# Antibody variants against 8-oxo-dGTP diphosphatase

The surface covered by this antibody Fv spanned strands, loops and a helix of 8-oxo-dGTP diphosphatase from Desulfovibrionaceae. It mixed aromatic rings and prolines with acidic and basic side chains. The structures and binding effects described here were model predictions, and experiments might show otherwise.

Target sequence: MTRRIPIPVVAGIIWKEGQFLCAERPQGKDYAGWWEFPGGKVEKNESLGNALVRELQEELGITPTRFDFWIEKIVDYPEYTVKLHFFDIWEFTGEVTSLENQRFDWFNLTALVNVKFLPVNYKILEMLQTRELRSNT

Starting Fv: VH: QVQLVESGGGVVQPGRSLRLSCAASGFTVSDSGMHWVRQAPGKGLEWVAVIRAGDDKTYSVDSVKGRFTISRDNSKNTLFLQMNSLRAEDTAVYYCAKISVGPFVPGPRAVWGQGTTVTVSS VL: QSVLTQPPSVSAAPGQKVTISCSGSSSNSWLWLISWYQQLPGTAPKLLIYDDSTRASGIPDRFSGSKSGTSTTLGITGLQTGDEADYYCGTYDEDAFAYVFGGGTKLTVL

Co-folded model of the target and the binder:
């Protein structure tokens, strides 16, 4: 068998007024009712930036206009390898709209108790909390 | 419908070898992470080994490293556990399991076979 | 080495409720998604709950899962004598590339 090619995924940390936007996975899908950062798989021959813009347009009806790469995380599951690429999204145009029948909500890093996030997102949230503490200058 | 059926258990003397088989139906073995899990008499479940989909990398519990080898034959849709240098403490029921943890994997999060018994005694 | 800790046994009368806890050994074990397995005497394990709280297909709603802080809990209401079994929690440890089971909890229905 050939070596695994990691599945490239992009995700947006969409900032507004000190909060970030997450999506609830819809009923009828695995992890229904669990929260995640908006994003999706990168398509063949698509740049990470183009994938981020496309996914957020498709899910939310917004167009990121100022964003920066933050971090990548490789997760090796027994089934496959995923390479997650997280972007800080500082500015966007359009109005947040649920285009794929999922709920969206704004979260504060200091008030995440009792919110069910996908497992990979908990690790990212922990790293994000650490980053914000260290970057308060 | 996903099914897993183990076979190849038996009574063997210490130091001998045994090969377990797990026939899978309802899914393609090479597309899933596949596990062996064992249970000694009166004891709990112990994870033994995994073979990964795609790259076929394997991982195993320290107590069996160098002695047990997990593998599969894709043409027969069958998982194997080759057990060499068997010890009395390897006596257990051995289960084959599909345990799905990845975020994009549909279907049941775990399917177990019925188990096959390995007894290692003088 | 990752460890999931469960009480060795619990008991209750028919019709009552029990809970079974599962706690990880590391400081970040609260990040783990826990599955629950039922093992009736002489049988293979059966998936009850995955991802902390999602019931597997065909599992009645008197079985439930929840997570609070560092502890994940299996709840069983309306206890029946047929619920007498061993119950295991399990999770994937991505750093070890290994699956991990708790030590198991024997449920006795008195």
């Amino acid at each position: 068998m050939t070596r695994r090619i990691p599945i490239p995924v992009v995700a947006g940390i969409i900032w507004k007024e000190g909060q970030f936007l997450c999506a609830e996975r819809p009923q009828g899908k695995d992890y229904a009712g669990w929260w995640e950062f908006p994003g999706g798989k990168v398509e063949k021959n698509e740049s990470l930036g183009n994938a981020l813009v496309r996914e957020l347009q498709e899910e939310l009806g917004i167009t990121p206009t100022r964003f920066d790469f933050w971090i990548e995380k490789i997760v090796d599951y027994p089934e496959y390898t995923v390479k997650l690429h997280f972007f800080d999204i500082w500015e966007f145009t359009g109005e947040v709209t649920s285009l794929e029948n999922q709920r969206f909500d704004w979260f504060n890093l200091t008030a995440l108790v009792n919110v069910k996030f996908l497992p990979v997102n908990y690790k990212i949230l922990e790293m994000l909390q650490t980053r914000e503490l260290r970057s308060n200058t | 419908q996903v099914q897993l059926v183990e076979s190849g258990g038996g009574v063997v003397q210490p130091g001998r070898s045994l090969r377990l088989s797990c026939a899978a139906s309802g899914f393609t073995v090479s597309d899933s992470g596949m596990h062996w899990v064992r249970q000694a008499p009166g004891k709990g479940l112990e994870w033994v080994a995994v073979i990964r989909a795609g790259d076929d990398k394997t991982y195993s519990v320290d107590s069996v490293k160098g002695r047990f080898t997990i593998s599969r034959d894709n043409s027969k849709n069958t998982l194997f556990l080759q057990m060499n240098s068997l010890r009395a403490e390897d006596t257990a029921v051995y289960y084959c399991a599909k345990i799905s943890v990845g975020p994009f994997v549909p279907g049941p999060r775990a399917v177990w076979g019925q188990g096959t018994t390995v007894t290692v005694s003088s | 080495q990752s460890v999931l800790t469960q009480p060795p046994s619990v008991s209750a009368a028919p019709g009552q409720k029990v809970t079974i806890s599962c706690s990880g050994s590391s400081s970040n074990s609260w990040l783990w998604l826990i599955s629950w397995y039922q093992q009736l005497p002489g049988t293979a394990p059966k998936l009850l709950i995955y991802d902390d709280s999602t019931r597997a297909s065909g599992i009645p709603d008197r079985f439930s899962g929840s997570k609070s802080g560092t502890s994940t809990t299996l709840g069983i209401t309306g206890l029946q004598t047929g619920d007498e079994a061993d119950y295991y929690c399990g999770t994937y440890d991505e750093d070890a590339f290994a699956y991990v089971f708790g030590g198991g909890t024997k449920l006795t229905v008195l």

Residues were numbered sequentially along each chain, not by an antibody convention. The heavy chain mainly covered target Arg4 and the stretch from Asp76 to Val82, while the light chain extended over target Tyr31, Trp34, Pro119 and Tyr122. Each mutant was made from, and compared with, the best design so far, called the incumbent.

## 1. Heavy-chain D55E

Heavy-chain Asp55, in CDR-H2, formed a salt bridge with target Arg4. As I read the prediction, D55E was a loss for binding, and it was dropped. The mutant could not be placed confidently on the target. Since the charge was conserved, the extra methylene may have mispositioned the carboxylate.

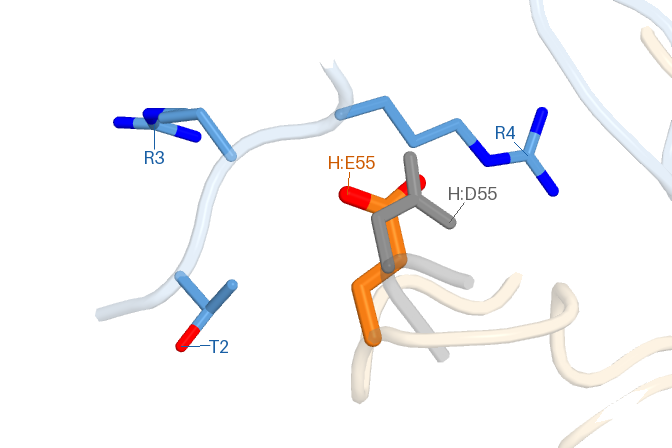
Heavy-chain D55E, with the old side chain gray, the new one orange, and target Thr2, Arg3 and Arg4 blue. These views use one predicted model apiece and draw its polar contacts as dashes; the text goes by what most predictions agree on, which may be fewer bonds.

## 2. Light-chain D52F

Light-chain Asp52, in CDR-L2, lay against target Trp34. Once D52F was in the sequence, predicted affinity was about unchanged, so the incumbent stayed. Phenylalanine touched the same tryptophan, apparently gaining little from being aromatic.

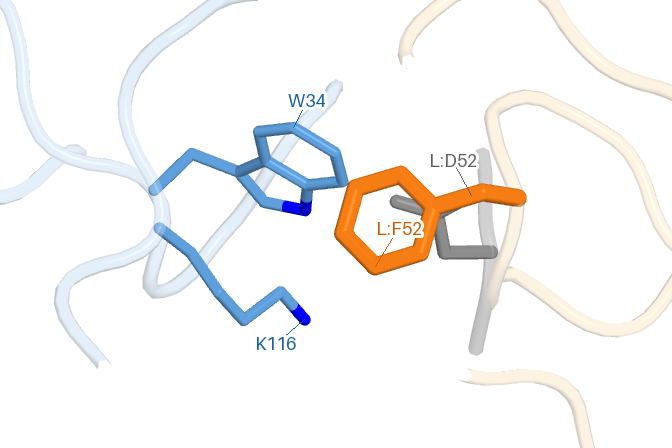
Light-chain D52F with target Trp34 and Lys116.

## 3. Heavy-chain A53Y + light-chain D51V

Heavy-chain Ala53, in CDR-H2, hydrogen-bonded through its backbone to target Arg4 and Pro78 and touched Glu79. Light-chain Asp51, in CDR-L2, hydrogen-bonded to target Tyr31. The A53Y + D51V mutant was expected to bind less avidly than the incumbent and was set aside. No reliable pose emerged. Crowding by tyrosine or loss of the aspartate's hydrogen bond could have been responsible.

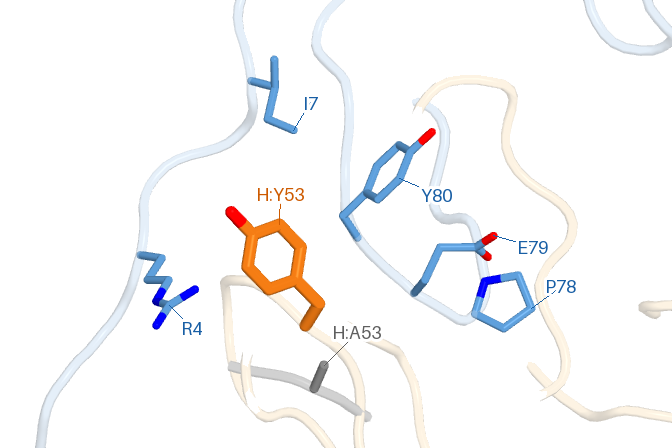
Heavy-chain A53Y with target Arg4, Pro78 and Glu79.

## 4. Heavy-chain D56V

Heavy-chain Asp56, in CDR-H2, had no lasting contact with the target. To my eye, D56V was a non-event for predicted binding, and it was not kept. Valine reached target Thr2, a peripheral contact that seemed to be worth little.

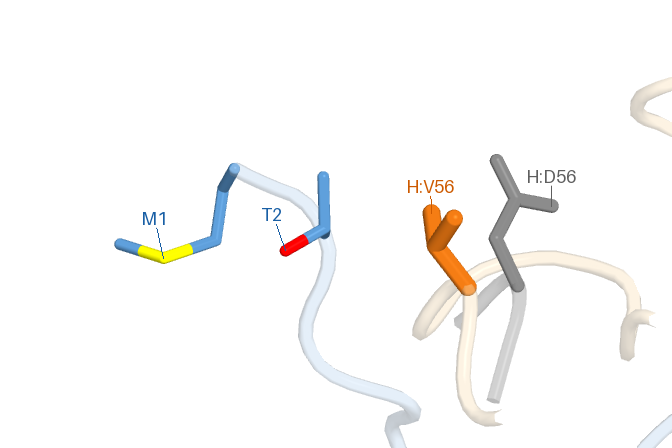
Heavy-chain D56V with target Met1 and Thr2.

## 5. Heavy-chain R52K

Heavy-chain Arg52, in CDR-H2, formed a salt bridge with target Asp76 and touched Pro78 and the like-charged Arg4. With R52K in place, computed affinity was lower, so arginine stayed. The mutant's pose was uncertain. Lysine kept the charge, which suggested that arginine's reach or flat guanidinium group mattered.

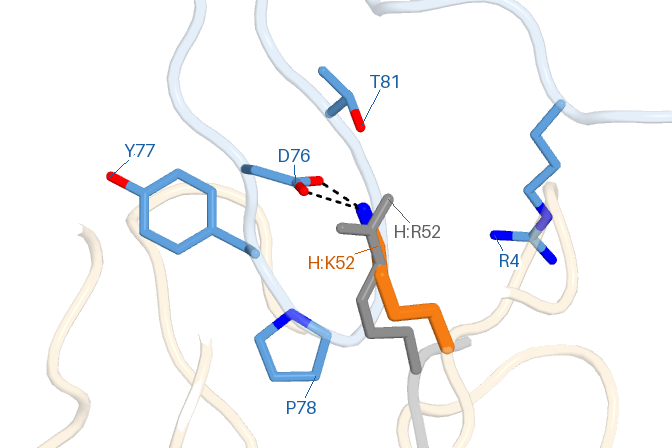
Heavy-chain R52K with target Arg4, Asp76 and Pro78.

## 6. Light-chain Y92F

Light-chain Tyr92, in CDR-L3, hydrogen-bonded to the backbone of target Asp76 and rested against Tyr77 and Pro78. The Y92F mutant was predicted to bind more avidly than the incumbent and replaced it. Phenylalanine retained only the Pro78 contact, but light-chain Phe97 now reached target Tyr77 and Pro78, and heavy-chain Val101 reached target Tyr77. Removing the hydroxyl perhaps let this hydrophobic cluster settle, outweighing heavy-chain Arg52's loss of contact with target Asp76 and Pro78.

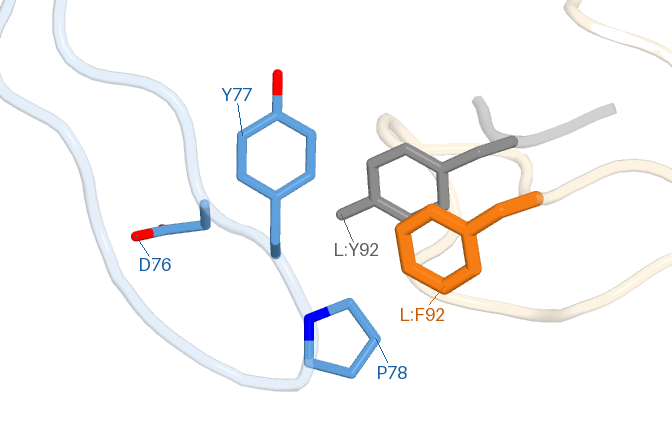
Light-chain Y92F with target Asp76, Tyr77 and Pro78.

## 7. Heavy-chain G33R

The backbone of heavy-chain Gly33, in CDR-H1, hydrogen-bonded to target Glu79. The way I saw it, G33R was a large loss for modelled binding, and it was rejected. No dependable pose was found. Although arginine complemented the glutamate in charge, there was probably no room for it.

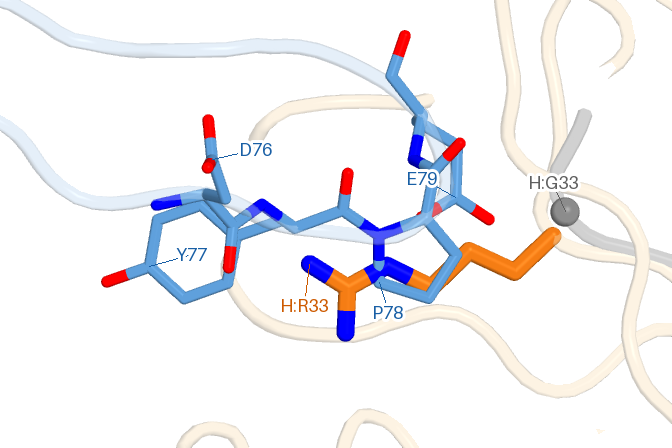
Heavy-chain G33R, laid onto the earlier design's pose, with target Asp76, Tyr77, Pro78 and Glu79.

## 8. Heavy-chain D56I + light-chain F97W

Heavy-chain Asp56 still lacked a steady target partner, whereas light-chain Phe97, in CDR-L3, lay across target Asp76, Tyr77 and Pro78. Once D56I + F97W was introduced, predicted affinity was far lower, and neither mutation was kept. The complex could not be modelled with confidence. The earlier tolerance of heavy-chain D56V cast suspicion on the bulky tryptophan, though no mutant isolated it.

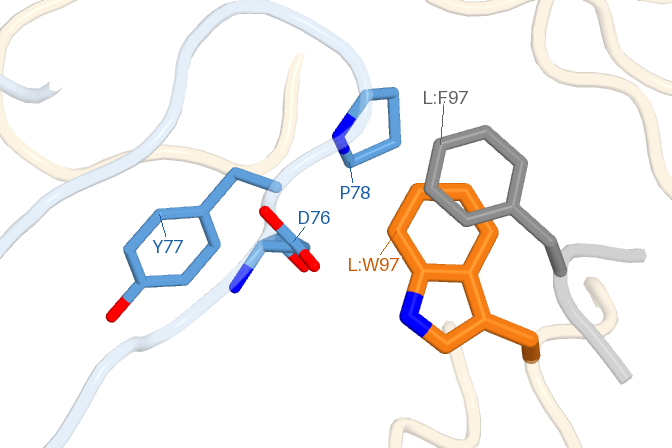
Light-chain F97W with target Asp76, Tyr77 and Pro78.

## 9. Heavy-chain G33Y

This mutation put an aromatic ring on heavy-chain Gly33, the backbone partner of target Glu79. The G33Y mutant was expected to bind far less avidly than the incumbent, so glycine stayed. Again the pose was unresolved. Similar results from side chains as different as arginine and tyrosine pointed to a need for glycine's small size or backbone flexibility.

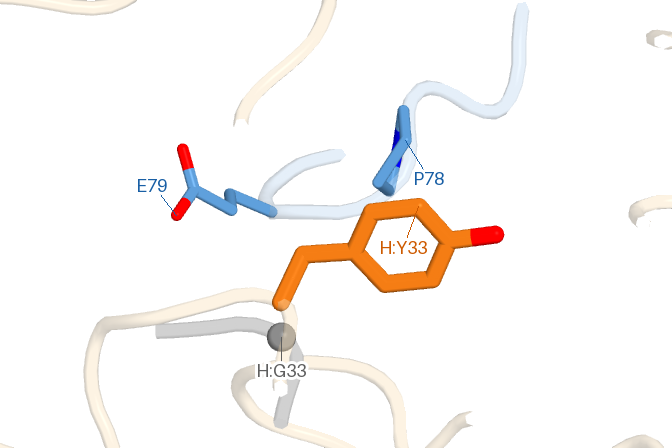
Heavy-chain G33Y with target Pro78 and Glu79.

## 10. Heavy-chain F104V

Heavy-chain Phe104, in CDR-H3, nestled among target Val9, Lys41, Tyr80 and Val82, with a backbone hydrogen bond to Tyr80. I read F104V as a predicted loss for binding, and it was discarded. There was no trustworthy pose to inspect, but valine was probably too short to fill the ring's place.

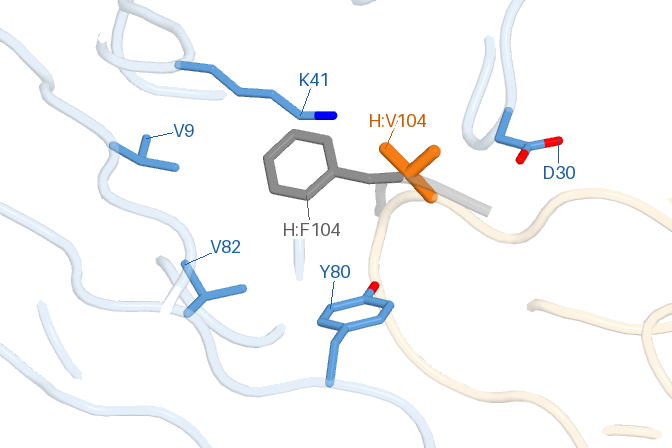
Heavy-chain F104V with target Val9, Lys41, Tyr80 and Val82.

## 11. Heavy-chain V105S

Heavy-chain Val105, in CDR-H3, leaned on target Tyr80. Once V105S was in the sequence, computed affinity was higher, and this mutant became the incumbent. Serine hydrogen-bonded to target Glu79 and Tyr80 and added a backbone bond to Tyr80, while heavy-chain Val50 gained contact with target Pro78. A hydroxyl likely suited these polar partners better than valine's methyl groups had.

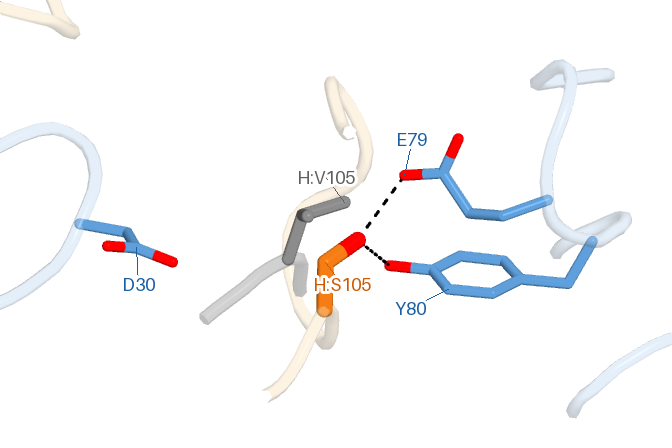
Heavy-chain V105S with target Asp30, Glu79 and Tyr80.

## 12. Heavy-chain R52A

In the new incumbent, heavy-chain Arg52 touched target Arg4 and again formed a salt bridge with Asp76. The R52A mutant was predicted to bind less avidly and was dropped. Alanine touched only target Pro78. Removing the like-charge pairing and restoring heavy-chain Asp55's salt bridge to target Arg4 did not compensate. As with lysine, the missing guanidinium group was a plausible cause.

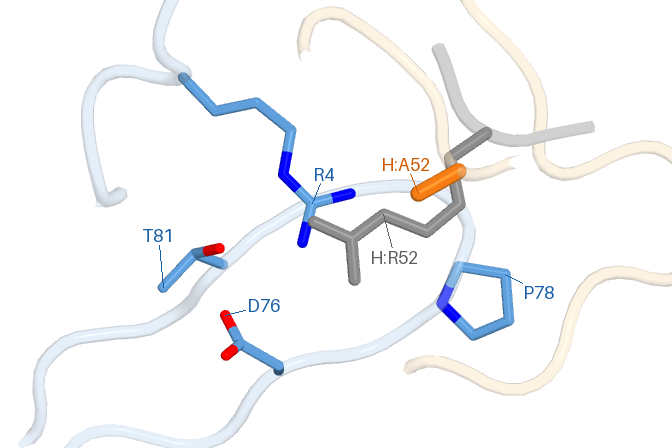
Heavy-chain R52A with target Arg4, Asp76 and Pro78.

## 13. Light-chain L31A + L33V

In CDR-L1, light-chain Leu31 touched target Tyr122, and light-chain Leu33 touched target Tyr31 and Trp34. As I saw it, L31A + L33V was a gain for predicted binding, and both mutations were carried forward. Alanine only grazed target Pro119 and Tyr122, while valine kept both aromatic contacts and added Pro119. Backbone hydrogen bonds from CDR-H3 also shifted, with some lost at target Tyr80 and a new bond to Asp30. Smaller side chains may have improved the fit, but neither mutation could be credited alone.

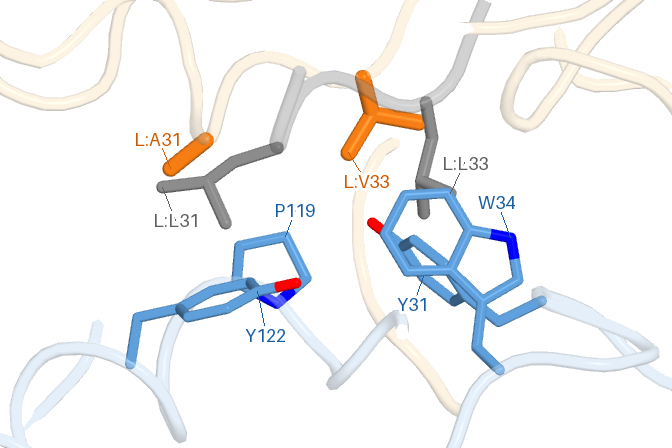
Light-chain L31A + L33V with target Tyr31, Trp34, Pro119 and Tyr122.

## 14. Light-chain V33Y

Light-chain Val33 now sat against target Tyr31, Trp34 and Pro119. With V33Y in the sequence, modelled affinity was far lower, so valine remained. Tyrosine kept those contacts and added target Leu118, but CDR-H3 rearranged its hydrogen bonds. Despite new bonds there, heavy-chain Val101 and Gly102 lost their backbone hold on target Glu79. The larger ring may have disturbed the neighbouring loop.

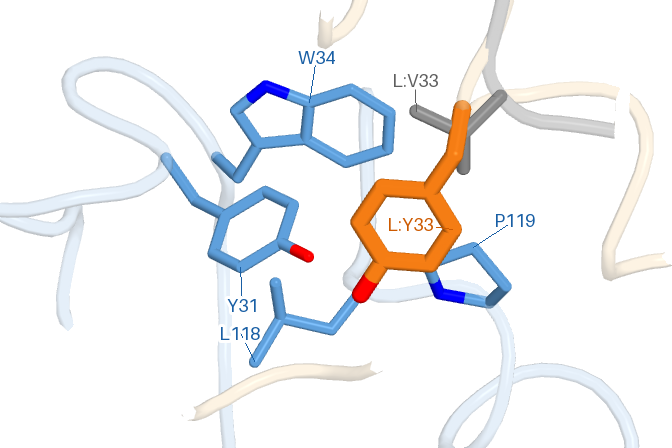
Light-chain V33Y with target Tyr31, Trp34, Leu118 and Pro119.

## 15. Light-chain W30G

Light-chain Trp30, in CDR-L1, rested on target Tyr122. The W30G mutant was expected to bind more avidly than the incumbent and took its place. Glycine made no persistent contact, while light-chain Lys67, in the framework, met target Lys116. These contacts did not readily explain the gain, though the loop may have relaxed.

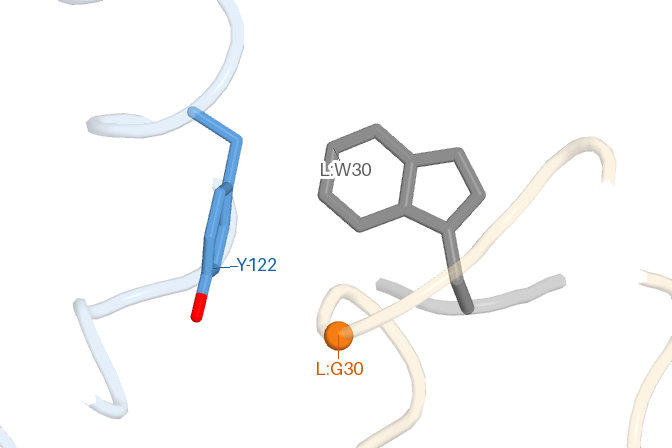
Light-chain W30G with target Tyr122.

## 16. Heavy-chain G102E

Heavy-chain Gly102, in CDR-H3, made a backbone hydrogen bond to target Glu79. In my reading, G102E was a large predicted loss for binding, and the incumbent stood. The new glutamate pressed against target Tyr77, Glu79 and Tyr80. Heavy-chain Pro103 lost contact with target Tyr80, and heavy-chain Phe104 with target Val9 and Lys41. Added bulk and repulsion from Glu79 probably displaced the loop.

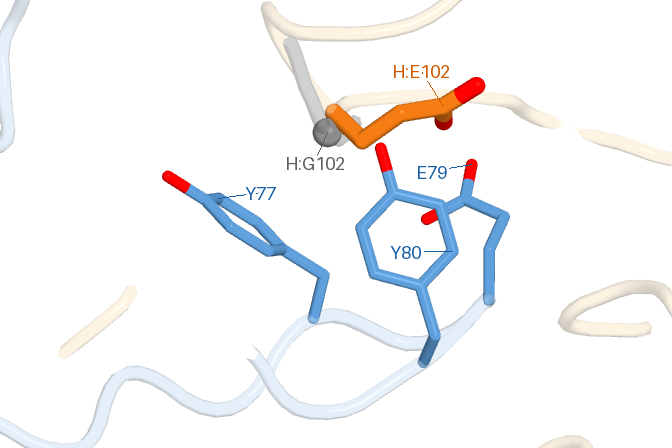
Heavy-chain G102E with target Tyr77, Glu79 and Tyr80.

## The resulting design and the target's preferences

The best design combined heavy-chain V105S with light-chain W30G + L31A + L33V + Y92F. It ranked far above the start in predicted binding, and its interface was modelled with confidence.

Final Fv: VH: QVQLVESGGGVVQPGRSLRLSCAASGFTVSDSGMHWVRQAPGKGLEWVAVIRAGDDKTYSVDSVKGRFTISRDNSKNTLFLQMNSLRAEDTAVYYCAKISVGPFSPGPRAVWGQGTTVTVSS VL: QSVLTQPPSVSAAPGQKVTISCSGSSSNSGAWVISWYQQLPGTAPKLLIYDDSTRASGIPDRFSGSKSGTSTTLGITGLQTGDEADYYCGTFDEDAFAYVFGGGTKLTVL

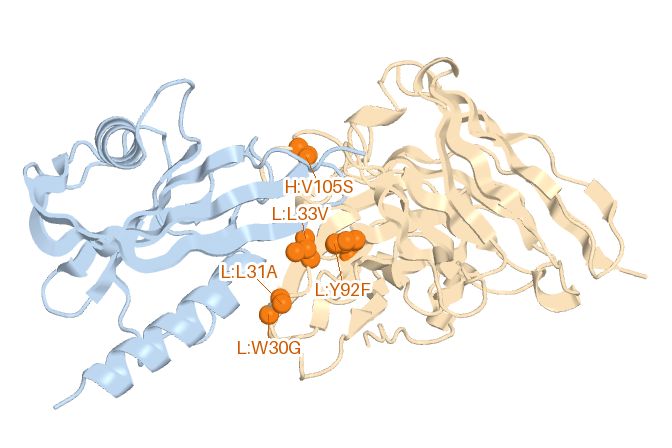
The final complex, with the target pale blue, the binder pale orange, and side chains that differ from the start as orange spheres.

The predictions favored an interface centred on target Asp76 to Tyr80. On the heavy chain, they preferred a large hydrophobic ring at Phe104, a small hydrogen-bonding side chain at Ser105, arginine at position 52 facing target Asp76, and the short Asp55 beside target Arg4. On the light chain, they favored phenylalanines at 92 and 97 over target Pro78, along with a slimmer CDR-L1 whose Val33 met target Tyr31, Trp34 and Pro119.

They disfavored large side chains at position 33 of either chain, and an acidic replacement for heavy-chain Gly102 beside target Glu79. Preserving the backbone hydrogen bonds around that glutamate appeared to matter more than adding contacts with bigger side chains.